# Designing a minibinder against an Acinetobacter STAS domain-containing protein

The target is a STAS domain-containing protein from Acinetobacter.

Target sequence: MSLLTKNENQYILLDSSINYLDSTAYLSLIFLNGEELTLKSTHLLSVGYTFIYYIKDNQSIKIHINPSSEQTIHKLQLLFDEALNYELSFE

Starting binder sequence: SLVTAEEMVAVAKELVRNADDKRLAREALKVLKELAKRASEKELERAIGLLSEMIDDNPKDLKLVYSVGKALIVLNRELFRRRRAR

Backbone model:
């Protein structure tokens, strides 16, 4: 539960991981402030260098992630691509 | 720059307008991918910002949010491809 969802969601991404359950991929994002966000890959809309968008409670949520390292963002982008490809293999 | 942010945003708006037609949506995404490959990094970042504003202004319009999100994926993948290649 995060109190930072209303105005500015500024986070530094430290790490990310992927886990599979049946035909669904889950992405976990770990932030410097100790928060962890775990999402079904279908709820993650996009991963950019400045911000991330995901779906929660029937709306988009924006997380600002600059100044996270490019290496950490590249890992998440690769995991996001992996998750999308995994789920497409069951269509 | 050969391709402007406005050109990419215009194609993304076609994606939004045609979201319920899978064939037209697929064609719009293909055009956007081709435009993104030809755009400068500056114009790519500008297009991403403009599309982000559309989501920020309409966060509960899930049809728009999903369509613009797909466009953002295309543009961010091109930036990722370029920066990984450096």
């Amino acid at each position: 539960m995060s109190l930072l969802t209303k105005n500015e969601n500024q986070y530094i991404l430290l790490d990310s991981s992927i886990n599979y359950l049946d035909s669904t991929a889950y992405l976990s994002l770990i932030f410097l402030n100790g928060e962890e966000l775990t999402l079904k890959s279908t709820h993650l809309l996009s991963v950019g260098y400045t911000f991330i968008y995901y779906i929660k409670d029937n709306q988009s949520i924006k997380i600002h992630i600059n100044p996270s390292s490019e290496q950490t963002i590249h890992k998440l982008q690769l995991l996001f691509d992996e998750a999308l490809n995994y789920e497409l293999s069951f269509e | 720059s050969l391709v402007t942010a406005e050109e990419m945003v215009a194609v993304a708006k076609e994606l939004v307008r045609n979201a319920d037609d899978k064939r037209l949506a697929r064609e719009a995404l293909k055009v956007l991918k081709e435009l993104a490959k030809r755009a400068s990094e500056k114009e790519l970042e500008r297009a991403i910002g403009l599309l982000s504003e559309m989501i920020d202004d309409n966060p509960k319009d899930l049809k728009l949010v999903y369509s613009v999100g797909k466009a953002l994926i295309v543009l961010n993948r091109e930036l990722f491809r370029r920066r990984r290649a450096r």

All structures and outcomes here are computed by modelling, and none has been measured in an experiment.

## Gly49Glu

Gly49Glu makes the starting design a poorer predicted binder. Neither glycine nor glutamate at this position in binder helix 3 holds a steady contact with the target. Elsewhere, binder Arg83 loses its salt bridge to target Glu70, but no local contact explains why. The starting design remains the running best.

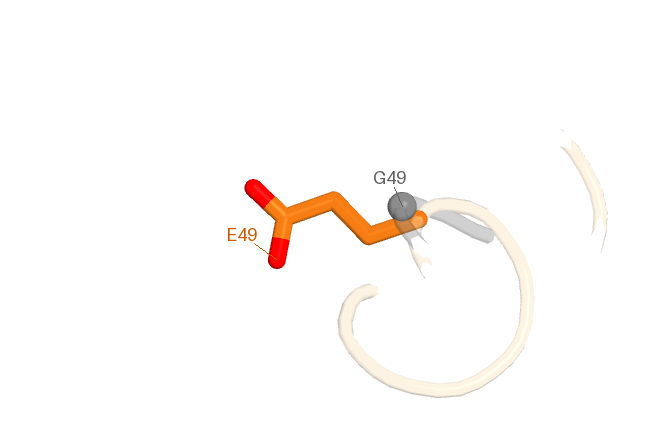
Gly49Glu, with no target residue near enough to draw; close-ups show the old side chain in gray, the new one in orange and target residues in blue. Dashes in these pictures mark polar contacts in a single prediction; the description keeps to bonds found in a majority of the models.

## Leu72Arg

Leu72Arg is predicted to weaken binding sharply. In binder helix 4, Leu72 lies against the ring of Tyr53, on a target strand. With arginine, the model cannot place the binder reliably, which suggests that a long, charged side chain is a poor substitute for this hydrophobic contact.

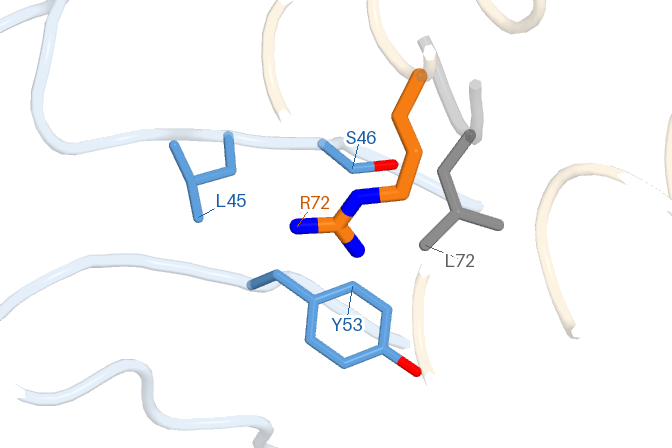
Leu72Arg beside target Leu45, Ser46 and Tyr53.

## Ile55Val

With Ile55Val, predicted binding is greatly reduced. Binder Ile55, in helix 3, also rests against target Tyr53, and the valine variant has no dependable binding mode. Valine is just as branched and only one carbon smaller, so the extra reach of isoleucine probably matters.

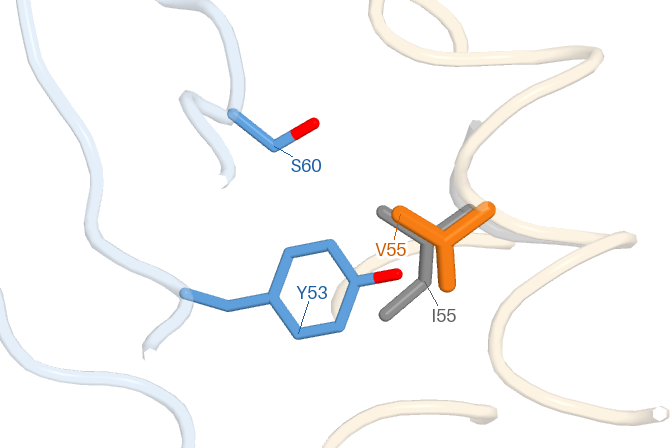
Ile55Val with target Tyr53 and Ser60.

## Leu72Glu

The Leu72Glu variant ranks far lower than the running best. Glutamate replaces the leucine that touches target Tyr53, and the modelled complex again becomes uncertain. Since both charges fare badly, the likely problem is the loss of a nonpolar partner for the ring, along with the cost of shielding a charge from water.

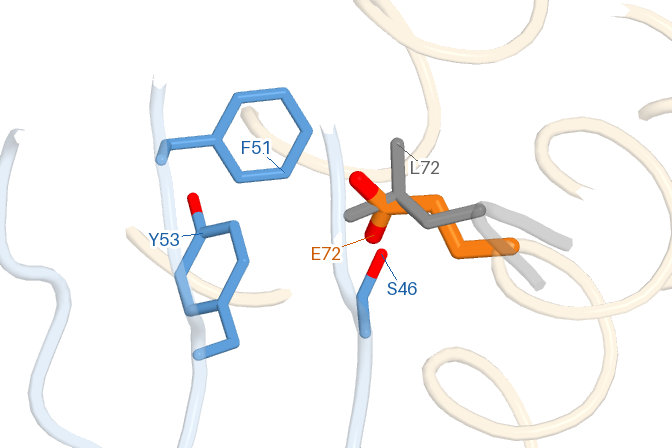
Leu72Glu near target Ser46, Phe51 and Tyr53.

## Phe80Ile

Phe80Ile is predicted to be strongly deleterious. From helix 4, binder Phe80 nestles against His74, Gln77 and Leu78 on a target helix. Isoleucine yields no trustworthy arrangement of the two chains. Hydrophobicity alone seems insufficient: a broad, flat ring can cover surface that a smaller, branched side chain cannot.

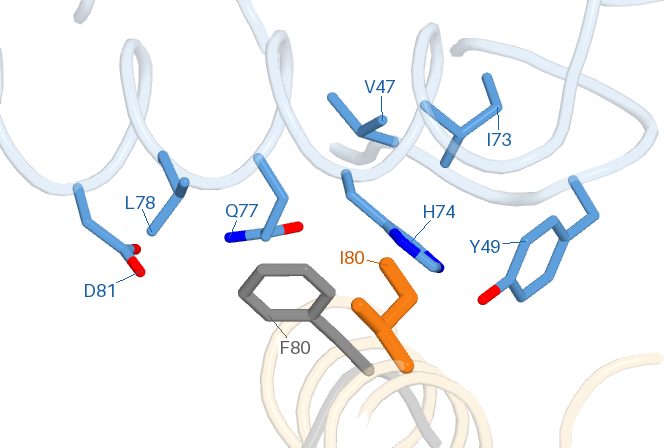
Phe80Ile among target Val47, Tyr49, Ile73, His74, Gln77, Leu78 and Asp81.

## Arg83Glu

Arg83Glu gives a much poorer predicted binder. Arg83, in binder helix 4, lies along target Tyr49 and forms a salt bridge with target Glu70. The glutamate variant cannot be docked with confidence. Reversing the charge plausibly turns attraction to Glu70 into repulsion.

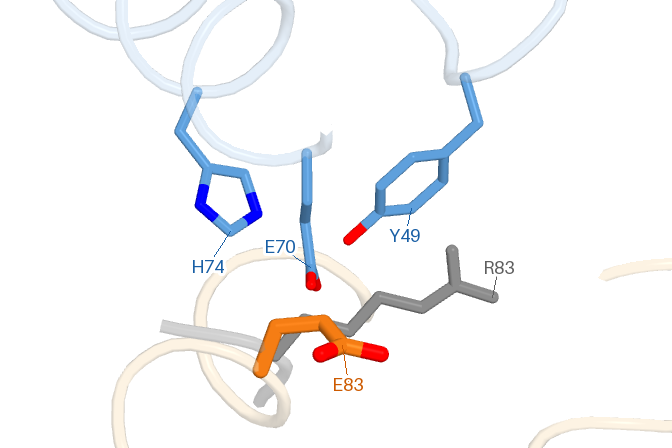
Arg83Glu with target Tyr49, Glu70 and His74.

## Arg83Gln

Predicted binding also falls steeply with Arg83Gln, and the binder's placement is again unreliable. Glutamine is neutral, so repulsion cannot be the whole story at this position. Being shorter and uncharged, it cannot reproduce the salt bridge to target Glu70 and may cover target Tyr49 less well.

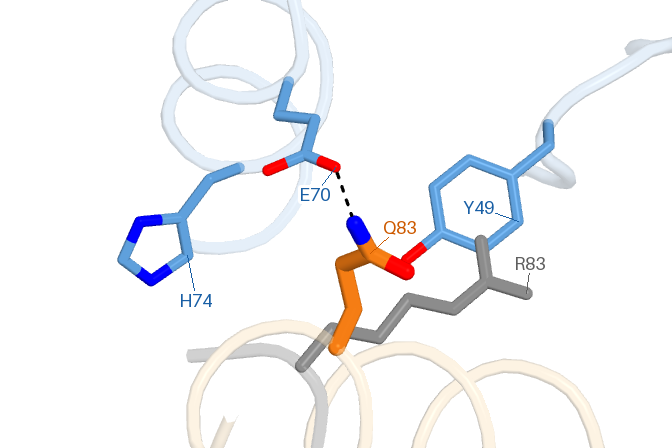
Arg83Gln beside target Tyr49, Glu70 and His74.

## Arg83Met

Arg83Met is predicted to weaken binding. Methionine keeps the contact with target Tyr49 but loses the salt bridge to target Glu70. Binder Phe80 also shifts its contacts, leaving target Leu78 and meeting target Tyr49 and Ile73.

The penalty is milder than with glutamate or glutamine. A reasonable inference is that methionine mimics the nonpolar stem of arginine while lacking its useful charged tip.

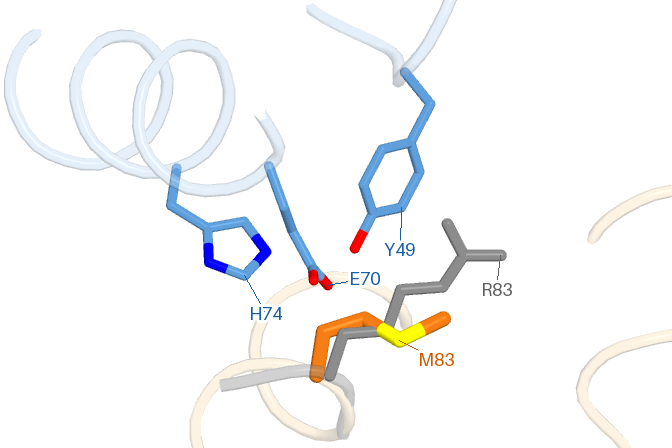
Arg83Met with target Tyr49, Glu70 and His74.

## Gly69Tyr

Gly69Tyr ranks far below the running best. Gly69, in binder helix 4, only grazes target Leu45 and Ser46, and tyrosine leaves the model without a convincing complex. A glycine with little contact can look like a gap to fill, but here it may be what lets the helix approach the target strand.

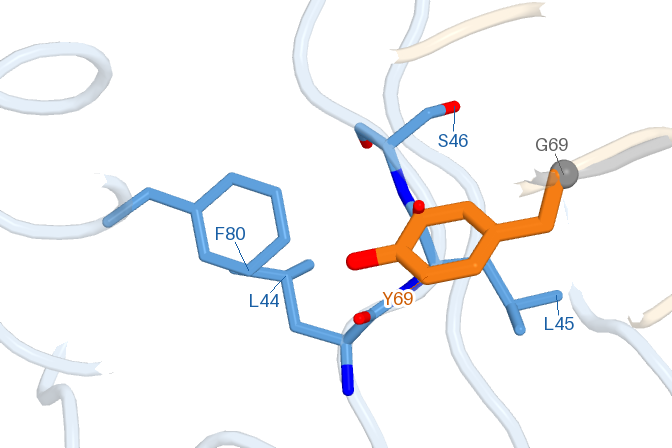
Gly69Tyr laid onto the earlier design's pose, with target Leu44, Leu45, Ser46 and Phe80.

## Gly69Phe

Gly69Phe is likewise predicted to be highly deleterious. The new ring reaches target Leu45, Tyr53 and Ile55, but binder Leu72 loses target Tyr53 and binder Ile73 loses target Ser46. The ring appears to win its contacts by displacing its neighbours. Both aromatic variants therefore point to a shortage of room.

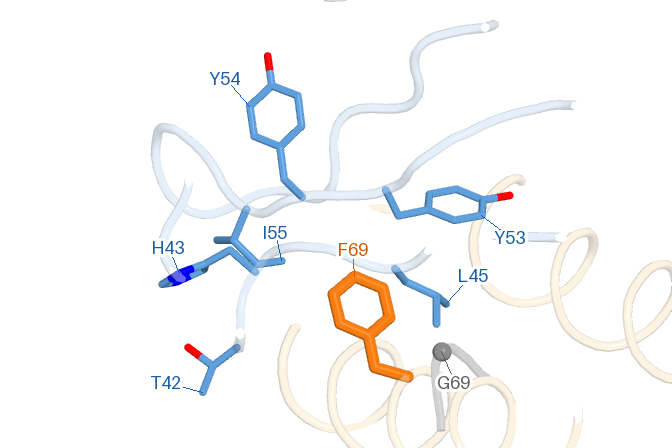
Gly69Phe among target Thr42, His43, Leu45, Tyr53, Tyr54 and Ile55.

## Asn76Lys

Asn76Lys greatly reduces predicted binding. Binder Asn76, in helix 4, sits against target Val47 and Gly48, where a strand gives way to a loop. With lysine, no credible binding mode emerges. A compact amide may suit this close approach to the backbone better than a long, charged chain. No mutation has been kept so far.

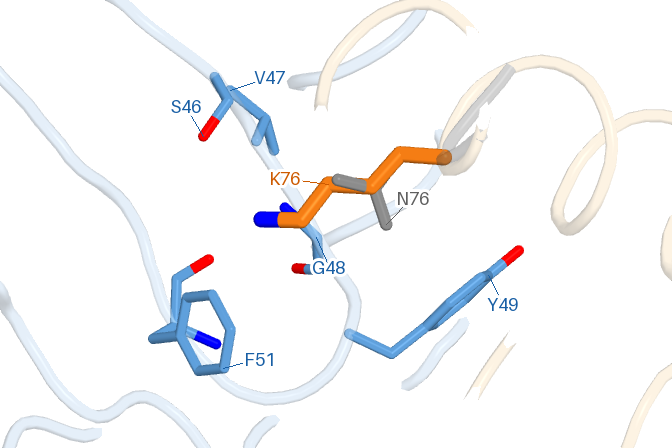
Asn76Lys laid onto the earlier design's pose, with target Ser46, Val47, Gly48, Tyr49 and Phe51.

## Val65Ala

Val65Ala gives a better predicted binder. In binder helix 4, valine presses against target Leu45 and Ser60, whereas alanine only brushes them. Binder Asp56 gains packing with target Tyr53, and the salt bridge to target Glu70 passes from binder Arg83 to Arg86. Binder Lys60 loses target Gln59, and binder Ile73 loses target Leu45.

Alanine favors helices more than valine does, and its small size may let the binder settle differently, although the contacts do not single out a cause. This variant becomes the running best.

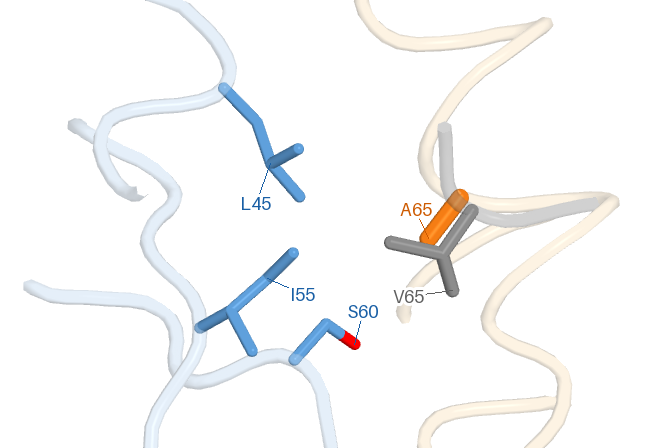
Val65Ala with target Leu45, Ile55 and Ser60.

## Arg83Gln with Ala65 in place

On the new running best, Arg83Gln is predicted to be deleterious, though less severely than before. Here the arginine touches only target Tyr49. Glutamine keeps that contact, reaches target His74 and Glu70, and hydrogen-bonds to the latter. However, binder Leu79 loses Tyr49 and binder Arg86 loses its salt bridge to Glu70.

Those losses may outweigh the local gains. The cost of a mutation evidently depends on its background, and Arg83 stays.

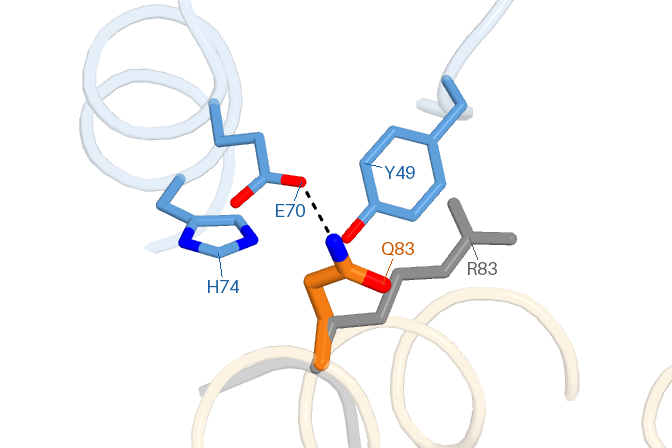
Arg83Gln in the Ala65 design, with target Tyr49, Glu70 and His74.

## Ser1Gly

Ser1Gly leaves predicted binding essentially unchanged. Neither residue makes a lasting target contact from the loop at the binder's N-terminus, so removing the serine side chain would be expected to matter little. The mutation is not carried forward.

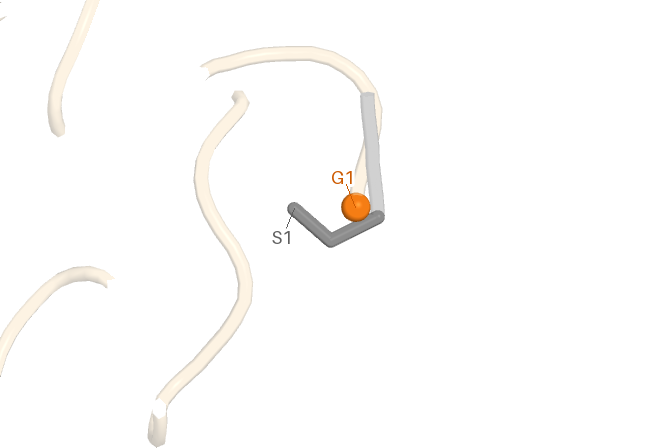
Ser1Gly, with no target residue close enough to be drawn.

## Ser52Gln

Ser52Gln is predicted to be about neutral. Ser52, in binder helix 3, touches target Tyr53 and shares a backbone hydrogen bond with it. Glutamine preserves both, reaches target Phe51 and hydrogen-bonds to target Lys62. Elsewhere, binder Leu62 meets target Ile55, binder Leu72 meets target Phe51, and binder Gly69 gains a backbone hydrogen bond with target Ser46.

These additions bring no clear predicted benefit, perhaps because ordering a flexible side chain and removing its water offset them. Serine is retained.

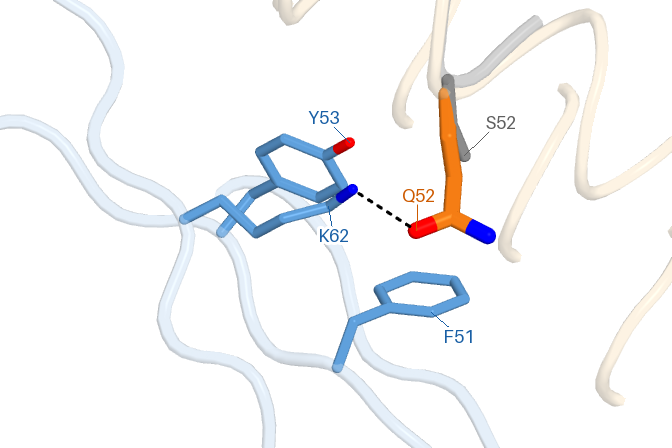
Ser52Gln with target Phe51, Tyr53 and Lys62.

## Ser52Met

The Ser52Met variant is a far poorer predicted binder. Like glutamine, methionine touches target Phe51 and Tyr53 and keeps the backbone hydrogen bond, so the contacts do not account for the large drop. Length alone is an unlikely cause, given the glutamine result. The site may prefer a polar group near target Lys62.

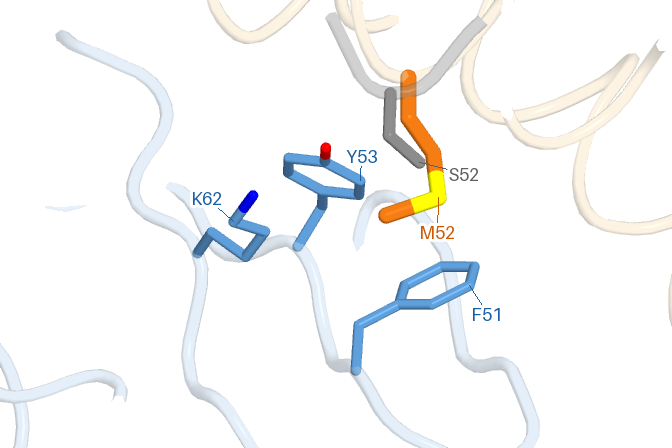
Ser52Met with target Phe51, Tyr53 and Lys62.

## Leu62Asn

Predicted binding is much reduced by Leu62Asn. Leu62, in binder helix 4, leans on target Asn58 and Gln59. Asparagine gives up that packing for a hydrogen bond to the backbone of Asn58, apparently a poor trade. Even polar target residues offer carbon surfaces that a leucine can cover.

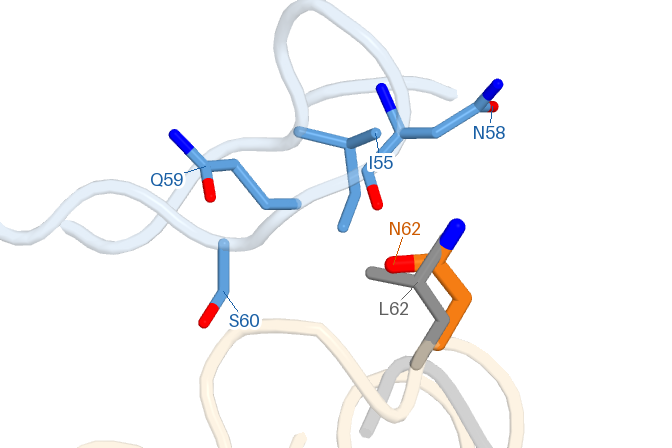
Leu62Asn near target Ile55, Asn58, Gln59 and Ser60.

## Leu62Phe

Leu62Phe is predicted to weaken binding severely. With a ring replacing the leucine against target Asn58 and Gln59, the binder's position becomes uncertain. Taken with the asparagine variant, this suggests that the site needs leucine's size and shape as well as its nonpolar character.

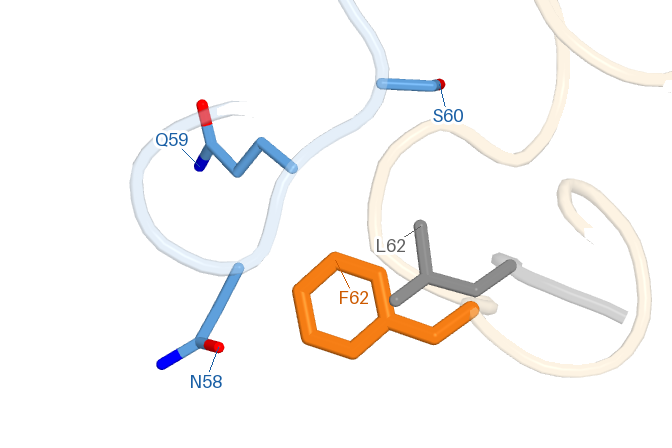
Leu62Phe with target Asn58, Gln59 and Ser60.

## Ile73Thr

With Ile73Thr, predicted binding is improved. In binder helix 4, isoleucine contacts target Ser46 and Phe80, and threonine trades these contacts for a hydrogen bond to the backbone of target Leu45. Binder Asn76 gains contact with target Gly48, and binder Arg84 hydrogen-bonds to target Gln77. Meanwhile, binder Leu79 loses target Tyr49, and binder Arg86 loses its salt bridge to target Glu70.

Threonine keeps a branched shape but adds a hydroxyl, which probably helps by satisfying an exposed backbone group on the target strand. The mutation is carried forward.

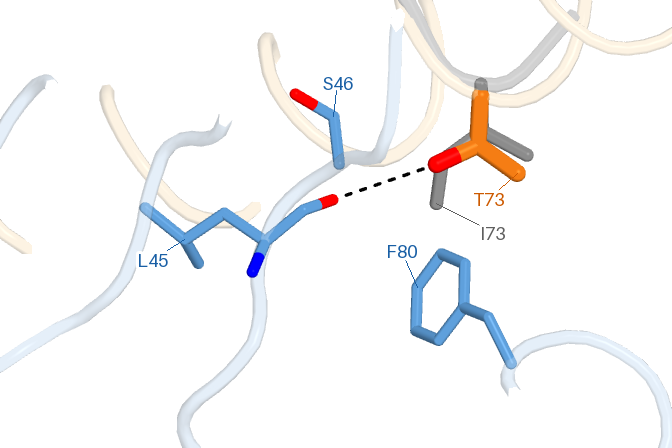
Ile73Thr with target Leu45, Ser46 and Phe80.

## The final design

The best design overall combines Val65Ala and Ile73Thr. It is a far better predicted binder than the starting design, and its interface is modelled with confidence.

Final binder sequence: SLVTAEEMVAVAKELVRNADDKRLAREALKVLKELAKRASEKELERAIGLLSEMIDDNPKDLKLAYSVGKALTVLNRELFRRRRAR

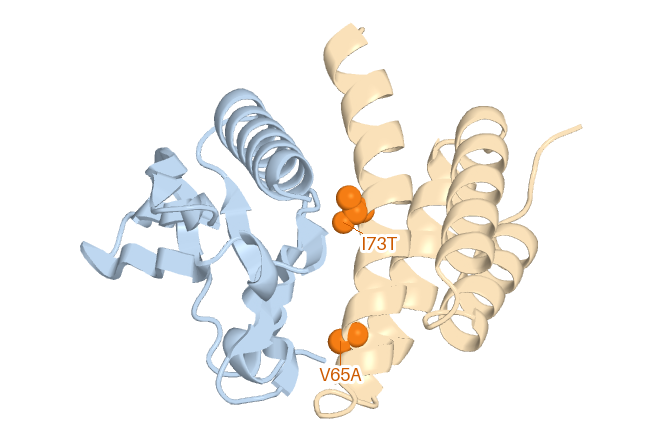
The final complex, with the target in pale blue, the binder in pale orange and the side chains that differ from the start as orange spheres.

## What this target wants from a binder

The predictions favor a close nonpolar fit around target Tyr53, supplied by binder Ile55 and Leu72. Shortening the first or charging the second carries a large predicted cost. Nearby, binder position 52 accepts polar serine or glutamine but not methionine. Binder Leu62 covers target Ile55, Asn58 and Gln59, and is favored over both asparagine and phenylalanine.

Along the target stretch from Leu45 to Gly48, the models prefer compact binder residues: alanine at 65, glycine at 69, and threonine at 73 and asparagine at 76, which both hydrogen-bond to the target backbone. Aromatic rings at 69 and lysine at 76 are disfavored.

Further along helix 4, the predictions favor the ring of binder Phe80, set between the target's Tyr49 loop and the helix bearing His74 and Gln77. Arginine is preferred at binder position 83, beside target Tyr49, although its salt bridge is absent from the final model. Glutamate is disfavored both there and at binder position 49.

The final model also holds binder Asp56 against target Tyr53 and Lys62, binder Pro59 against target Ser60, binder Tyr66 against target Leu45, binder Arg77 against target Asp81, and binder Arg84 against target His74 and Gln77. These binder positions were never mutated, so their importance is untested. Overall, the predictions favor keeping the well-fitted hydrophobic side chains and avoiding bulk where helix 4 meets the target strand.